Scientist: The target is a bacterial protein, the putative PIN family toxin component of a toxin-antitoxin system.

Target sequence: MLRIVIDTNIWIRALLGGKVTLPVLRAWQTGKFQVVVSQPLLDELDKVWQRPRLKNRINAEHAVILLEQLNWRGIMVEPTTIPPRCRDPKDHPD

Starting antibody Fv, numbered sequentially along each chain: VH: EVQLQQSGAELVKPGASVKLSCKASGYTFTNYFIHWVKQRPGQGLEWIGLIYPRSGIEYYNEKFKTRATLTVDKSSSTAYMQLSSLTSEDSAVYYCARGHLDEDRSLFDVWGTGTTVTVSS VL: QIVLTQSPALMAASPGEKVTITCSVSSSGVDSYFHWYQQKSETSPKPWIYGASNLASGVPIRFSGSGSGTSYSLTISSLEAEDAATYYCQQTFSGPFTFGGGTKLEIK

Predicted complex (target, then binder):
């Protein structure tokens, strides 16, 4: 099963309903891949979505559900063991 | 059938705390949000915050964040709100309400019976 | 936070009249995260219209909801005595969730 790290700004864009990020969220929700999380990442997401400019654009139930799903369905690791977000750079053409 | 039964009226002194209860029946308590709403006499409705009973995660209106505490007891299907440092401005009817995730619209589809809190010196 | 402004705050109308209550929203994008509640004296609010235009269970068909963007309305095509109540609009688009100030509808 593919394991990936998704940073805070991608989760925020999904909560805002962005076109690029919604398919990724739905693929995770349908079990296409596993998400790796850490407590610092979850704490950052919780803080960032509540910033004044963002919380006025985010549904609080959706944010709470996302945090709950990440806690229950995410693979918790220590920060020094988080796998890379992207594949090997050699897989990317110039 | 789906019901939110709230605790009885409270008469309290300024500076005290109060803990209100909201007992759910007729549905799976852990599957729906519980919201709390304040209504002062002759005034509109004000959202206090929410709690998700499955996880216990809560989120507050900033206006209430320092004085309100939302909790749940899953074994009794009961939600609680504690409000501290009470003033006369806190005299109101307090409702709990169930959040409805019908296609993520967050409708408050079931409301509790309301608890009247009176803060008097 | 998103501010909802209801108009009028108080109105009276005769049985059989058409009644329209409006709710102005301070920012666009609310759309289907917009709801109306009915509250009668000494009772809890009830869901009345959800998603701007869908009647809640048990609501008479003389009620309708419309609007988008920043302007929404609740209409009663022919007022009946039992419709006397206070009506509140609500947005659940973003936190904090907010309500309008209410419109008290009385029967002449």
């Amino acid at each position: 099963m593919l394991r990936i790290v998704i940073d805070t700004n991608i989760w925020i864009r999904a909560l805002l309903g962005g076109k690029v990020t919604l398919p990724v969220l739905r693929a995770w929700q349908t079990g296409k891949f596993q998400v790796v999380v850490s407590q610092p990442l979850l704490d950052e997401l919780d803080k960032v979505w509540q910033r004044p400019r963002l919380k006025n654009r985010i549904n609080a139930e959706h944010a709470v559900i996302l945090l709950e799903q990440l806690n229950w369905r995410g693979i918790m690791v220590e920060p020094t063991t988080i796998p890379p977000r992207c594949r090997d750079p050699k897989d990317h053409p110039d | 059938e789906v019901q939110l039964q709230q605790s009885g009226a409270e008469l309290v002194k300024p500076g005290a705390s109060v803990k209100l209860s909201c007992k759910a029946s007729g549905y799976t308590f852990t599957n729906y949000f519980i919201h709390w709403v304040k209504q002062r006499p002759g005034q509109g409705l004000e959202w206090i915050g929410l709690i998700y009973p499955r996880s216990g995660i809560e989120y507050y209106n900033e206006k209430f964040k320092t004085r309100a505490t939302l909790t749940v007891d899953k074994s009794s299907s009961t939600a609680y709100m504690q409000l501290s440092s009470l003033t006369s401005e806190d005299s109101a009817v307090y409702y709990c309400a169930r959040g409805h995730l019908d296609e993520d619209r967050s409708l408050f589809d079931v409301w509790g019976t309301g608890t009247t809190v009176t803060v008097s010196s | 936070q998103i501010v909802l402004t209801q108009s009028p705050a108080l109105m009276a109308a005769s049985p059989g009249e058409k009644v329209t209550i409006t709710c102005s929203v301070s920012s666009s994008g609310v759309d289907s995260y917009f709801h109306w509640y009915q509250q009668k004296s000494e009772t809890s609010p009830k869901p009345w219209i959800y998603g701007a235009s869908n009647l809640a269970s048990g609501v008479p068909i003389r009620f309708s909801g419309s609007g988008s963007g920043t302007s929404y309305s609740l209409t009663i095509s022919s007022l009946e005595a039992e419709d006397a109540a206070t009506y509140y609009c609500q947005q659940t688009f973003s936190g904090p969730f907010t309500f309008g100030g209410g419109t008290k509808l009385e029967i002449k």

Colleague: All structures and binding outcomes here are computed predictions, not measurements.

Scientist: What does VH S55R, in CDR-H2, do to the starting design?

Colleague: Predicted affinity is lower. Neither version has a reliable pose on the target, so contacts can't explain the cost of replacing a small serine with a long, positive arginine.

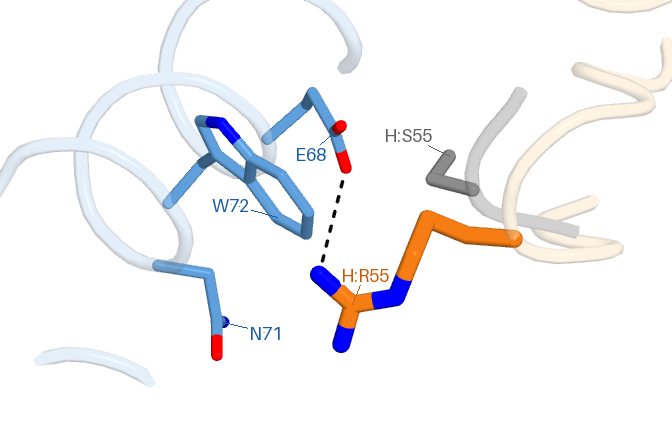
VH S55R near target E68, N71 and W72, with the old side chain gray, the new one orange and target residues blue. Only one of the repeated predictions is pictured each time, with dashes for its possible hydrogen bonds; the text goes by what most predictions agree on, which may be fewer bonds.

Scientist: And VH Y52V, in the same loop?

Colleague: It is computed to be unfavorable. Valine gives up an aromatic ring and a hydroxyl, but with the pose still uncertain I can't tie that to a contact.

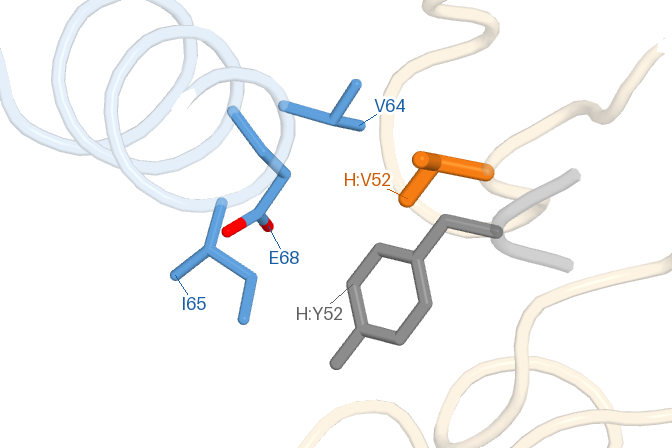
VH Y52V with target V64, I65 and E68.

Scientist: What about VH H35T in CDR-H1 together with VL P96T in CDR-L3?

Colleague: The pair lowers predicted affinity. There is again no dependable pose, and the two effects can't be separated. The starting design remains the template, the best so far, on which each mutant is built.

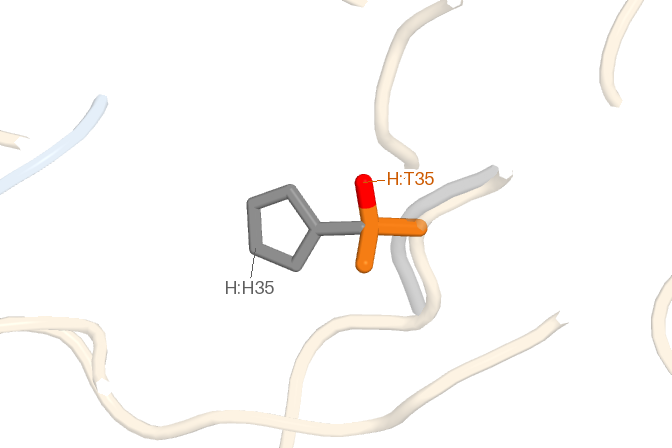
VH H35T, with the old binder laid onto the new pose and no target residue close enough to draw.

Scientist: How does VL S94G, in CDR-L3, fare?

Colleague: Predicted affinity is far higher, and this becomes the template. A confident pose appears, with VL G94 just grazing the target stretch K55, N56, R57, I58 and N59. Glycine offers little contact itself, so I infer that its small size or backbone freedom lets the loop settle against that stretch.

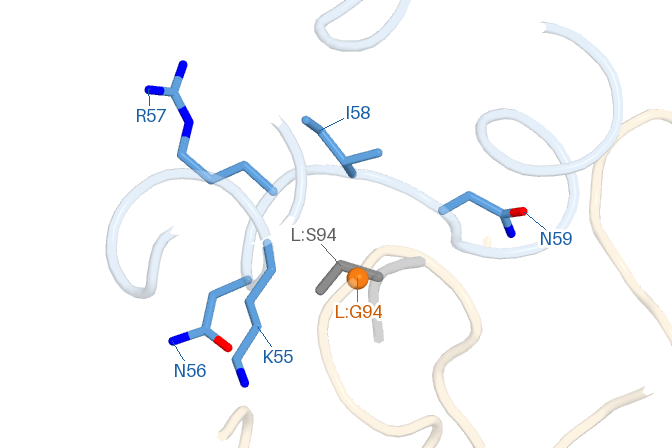
VL S94G beside target K55 through N59.

Scientist: Suppose we add VH H35R and, in CDR-H3, VH S106R.

Colleague: That is computed to be strongly unfavorable. In the template, VH H35 rests against target E61 and hydrogen-bonds to it, while VH S106 hydrogen-bonds to N59 and E61. The mutant has no reliable pose. Arginines might seem to suit a glutamate, but they may be too long for these close contacts. Either or both could be responsible.

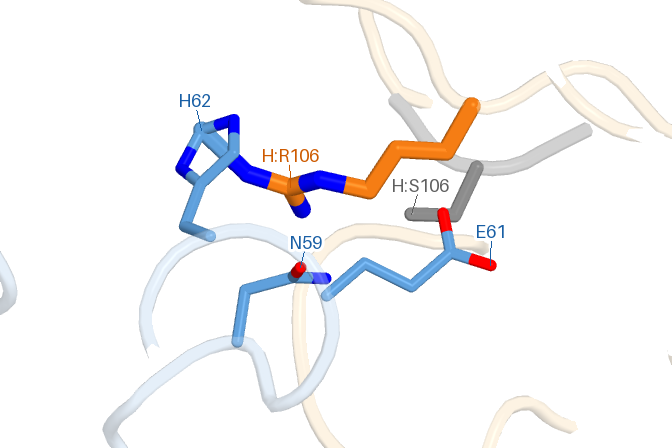
VH S106R with target N59, E61 and H62.

Scientist: What happens with VL G94A?

Colleague: Predicted affinity is lower. Alanine packs against target R57 and I58, which glycine only brushes, and VL G95 gains a backbone hydrogen bond with I58. However, VL F93 loses its packing on R57, and VH Y59 its packing on Q50. Even a methyl group seems to shift the fit at a net cost.

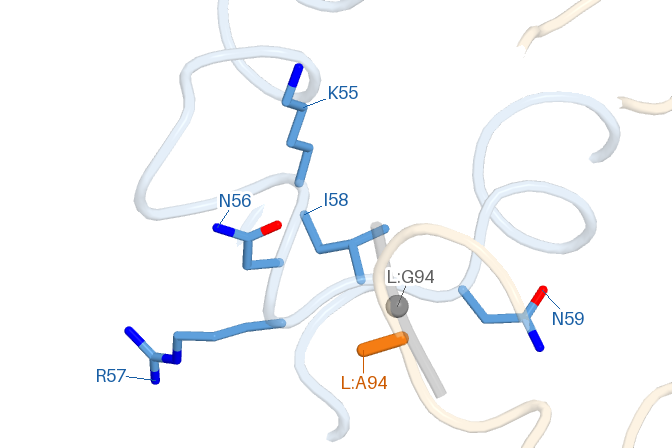
VL G94A beside target K55 through N59.

Scientist: And VH F33M, in CDR-H1, combined with VH S55H?

Colleague: Together they give much lower predicted affinity, and the pose becomes uncertain. In the template, VH F33 lies on target E61, V64 and I65, and VH S55 sits against E68. Flexible methionine may cover that helical surface less well than a flat ring, or histidine may crowd E68. This mutant can't tell us which.

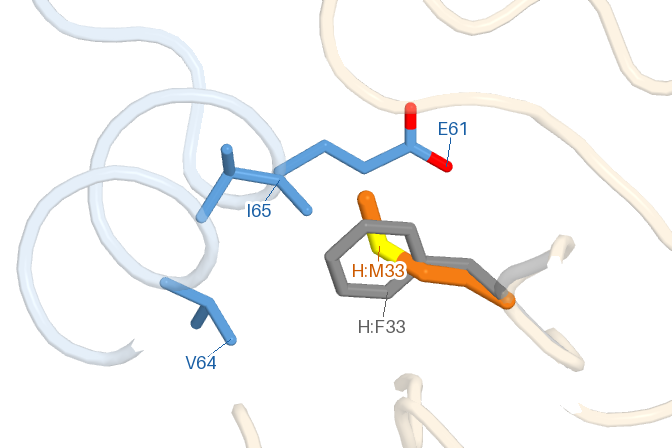
VH F33M near target E61, V64 and I65, with the mutant laid onto the earlier design's pose.

Scientist: What about VH R54Y, in CDR-H2?

Colleague: The substitution is computed to be unfavorable. Arginine forms a salt bridge with target E68. Tyrosine packs on W72 instead, and VH S55 picks up a hydrogen bond to E68. Those gains apparently don't repay the lost charge pair.

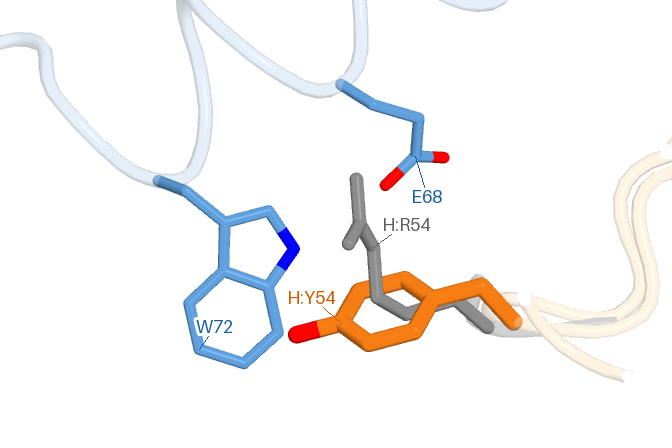
VH R54Y with target E68 and W72.

Scientist: How does VH S55R behave now that the template carries VL G94?

Colleague: Predicted affinity is far lower. Serine nestles against target E68, whereas with arginine no trustworthy pose remains. Arginine does poorly in both backgrounds, and histidine is part of another unfavorable mutant, so room may matter more here than opposite charge.

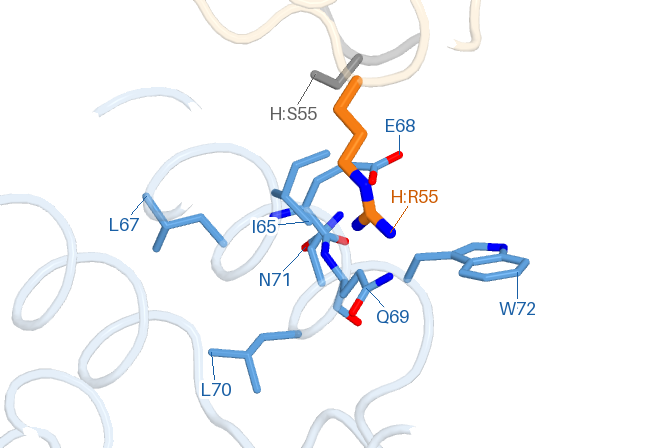
VH S55R near target I65 and L67 through W72, with the mutant laid onto the earlier design's pose.

Scientist: And VL G94N?

Colleague: It is computed to be very unfavorable. Glycine's light contact with target K55 through N59 gives way to an uncertain pose. Asparagine can hydrogen-bond, but like serine and alanine it adds atoms where the loop seems to have no space.

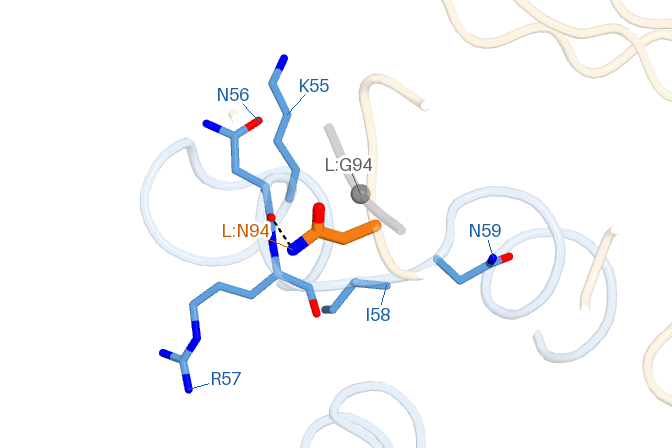
VL G94N beside target K55 through N59.

Scientist: What if VH F33N comes with VL G94Q?

Colleague: The mutant's predicted affinity is much lower, with no dependable pose. It removes the ring that covers target E61, V64 and I65, and puts a long side chain beside K55 through N59. The other results at VL 94 make glutamine a plausible cause, so this doesn't establish the cost of losing VH F33.

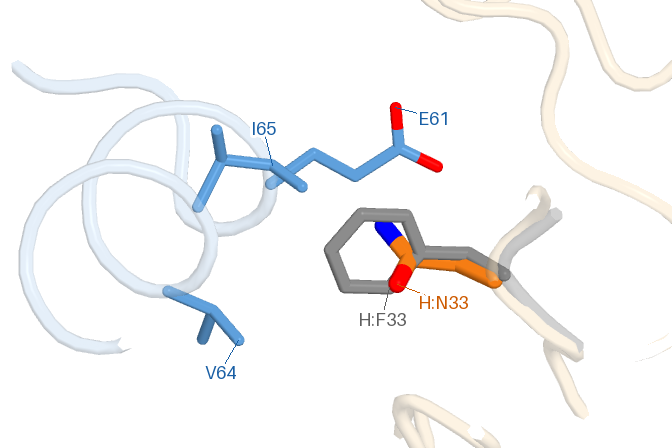
VH F33N near target E61, V64 and I65, with the mutant laid onto the earlier design's pose.

Scientist: How does VH I57K, in CDR-H2, compare?

Colleague: Predicted affinity is higher, making this the new template. Isoleucine packs on target V64 and E68. Lysine keeps the V64 contact and reaches D46 to form a salt bridge. Elsewhere, VH R54 gains packing on E68, and VL Y33 on N59. The position appears to suit a side chain with a nonpolar stem and a polar tip.

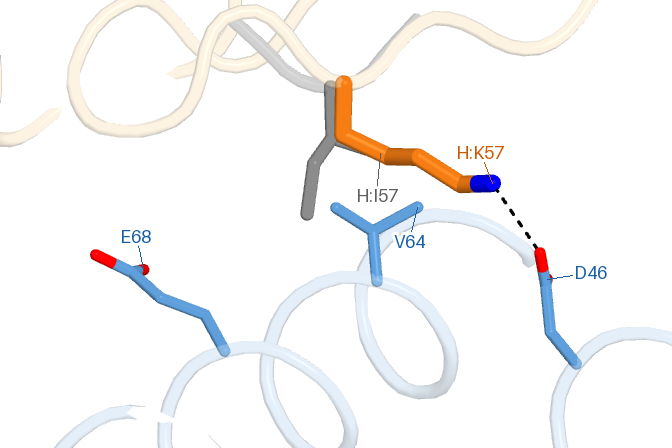
VH I57K with target D46, V64 and E68.

Scientist: What about VH K57Y along with VL G95S in CDR-L3?

Colleague: The combination is computed to be favorable and takes over as the template. Tyrosine gives up the salt bridge but hydrogen-bonds to target D46, W49 and Q50, while packing on D46, V64 and L67. VL S95 keeps glycine's backbone hydrogen bond with K55 and adds one with I58. It also packs on K55, and its side chain hydrogen-bonds to the backbone of I58 and A60.

Nearby, VL Y33 leaves N59 to pack on G18 and hydrogen-bond to its backbone, and VL F93 gains contact with G17. Both substitutions plausibly help, but neither is tested alone.

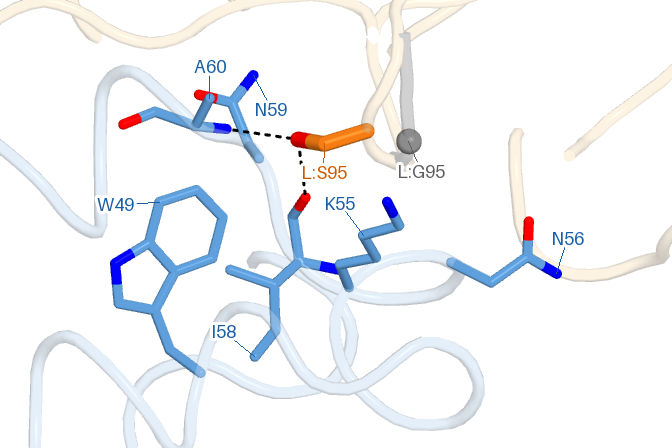
VL G95S with target W49, K55, N56, I58, N59 and A60.

Scientist: And VH L50I, in CDR-H2?

Colleague: Predicted affinity comes out lower. Leucine rests on target A60, while isoleucine contacts E61 instead. VH S106 gains packing on E61 and VL F97 on A60, but VH R54 loses its packing on E68 and VH Y57 its hydrogen bond to Q50. Branching closer to the backbone may nudge CDR-H2 out of position.

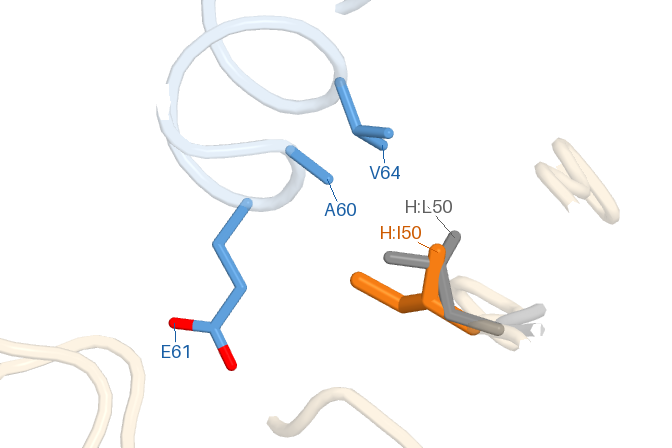
VH L50I with target A60, E61 and V64.

Scientist: What does VH L50F do when paired with VH D102E in CDR-H3?

Colleague: Predicted affinity is about the same, so the template stays. Phenylalanine keeps target A60 and extends to E61 and V64. VH D102 has no consistent contact, and glutamate only skims H62. VH Y52 gains a hydrogen bond to E68, while packing is lost between VH R54 and E68 and between VH Y57 and L67. The gains and losses may simply cancel.

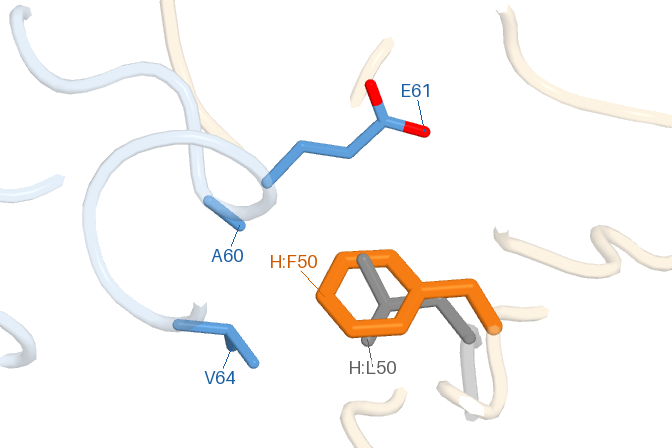
VH L50F with target A60, E61 and V64.

Scientist: How about VH S106D with VL Y33V, in CDR-L1?

Colleague: That pair is computed to be unfavorable. Serine's hydrogen bonds to target N59 and E61 disappear, and aspartate hardly reaches those residues or H62, perhaps because E61 repels it. Valine makes no lasting contact, losing tyrosine's packing on G18 and H62 and its hydrogen bond to the G18 backbone. VL F93 also comes off G17, and VL S95 stops packing on K55. I can't divide the cost between the two substitutions.

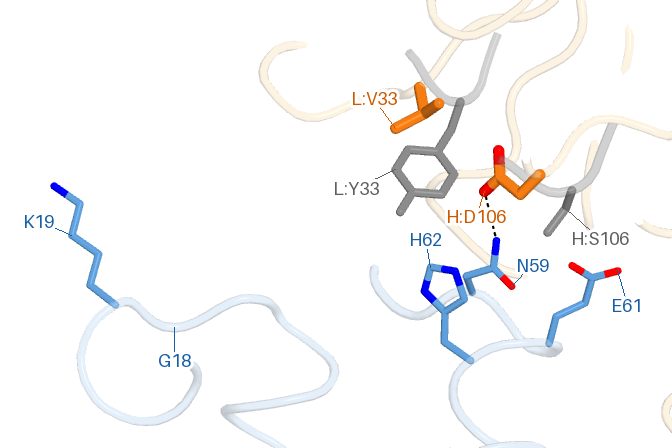
VH S106D and VL Y33V with target G18, K19, N59, E61 and H62.

Scientist: And VH S106L?

Colleague: Predicted affinity is far lower, and the pose is no longer reliable. Leucine is bulkier and can't replace serine's hydrogen bonds to target N59 and E61. This single substitution, consistent with the paired arginine and aspartate mutants, suggests that the position needs a small, neutral hydrogen-bonding group.

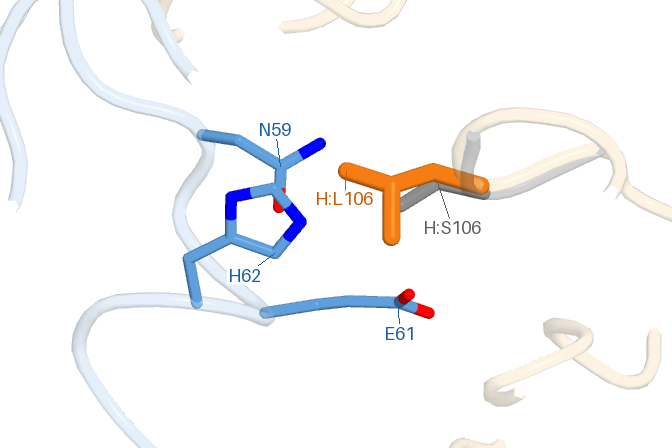
VH S106L near target N59, E61 and H62, with the mutant laid onto the earlier design's pose.

Scientist: Which design is best overall?

Colleague: The one carrying VL S94G, VL G95S and VH I57Y, reached by way of lysine. Its predicted affinity is far higher than the starting design's, and its modelled interface is confident.

Final sequences: VH: EVQLQQSGAELVKPGASVKLSCKASGYTFTNYFIHWVKQRPGQGLEWIGLIYPRSGYEYYNEKFKTRATLTVDKSSSTAYMQLSSLTSEDSAVYYCARGHLDEDRSLFDVWGTGTTVTVSS VL: QIVLTQSPALMAASPGEKVTITCSVSSSGVDSYFHWYQQKSETSPKPWIYGASNLASGVPIRFSGSGSGTSYSLTISSLEAEDAATYYCQQTFGSPFTFGGGTKLEIK

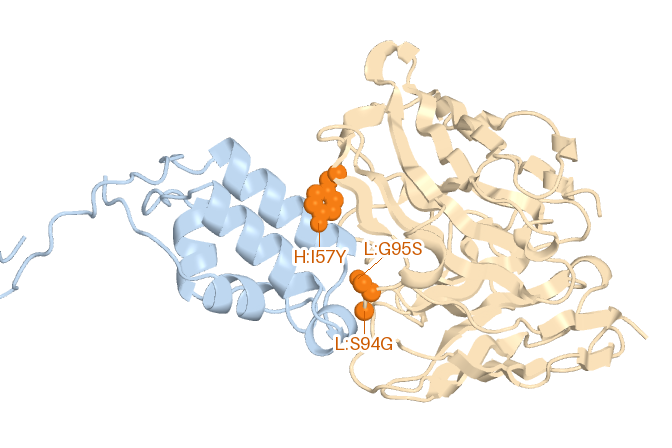
The whole final complex, with the target pale blue, the binder pale orange and side chains that differ from the start as orange spheres.

Scientist: So what does this target want from a binder?

Colleague: The predictions favor a CDR-L3 that lies close along target K55 through A60. That means glycine at VL 94, with VL T92, F93 and S95 making hydrogen bonds that largely involve backbone, and VL F97 packing on N59. Beside it, VL Y33 reaches G18 and H62.

On the heavy chain, they favor aromatic cover for the target helices: VH F33 and Y52 over V64 and I65, and VH Y59 against W49, Q50 and A60. VH 57 suits a side chain that both packs on V64 and offers a polar group to D46, with tyrosine in the best design. VH H35 and S106 hydrogen-bond to E61, and VH R54 pairs with E68. VH 50 suits leucine against A60, and phenylalanine appears tolerated.

They argue against any side chain at VL 94, bulk at VH 55 or 106, isoleucine at VH 50, and giving up the VH R54 salt bridge. A nearby glutamate is not reason enough to add arginine, since positive charge seems to help only where the side chain has room to fit.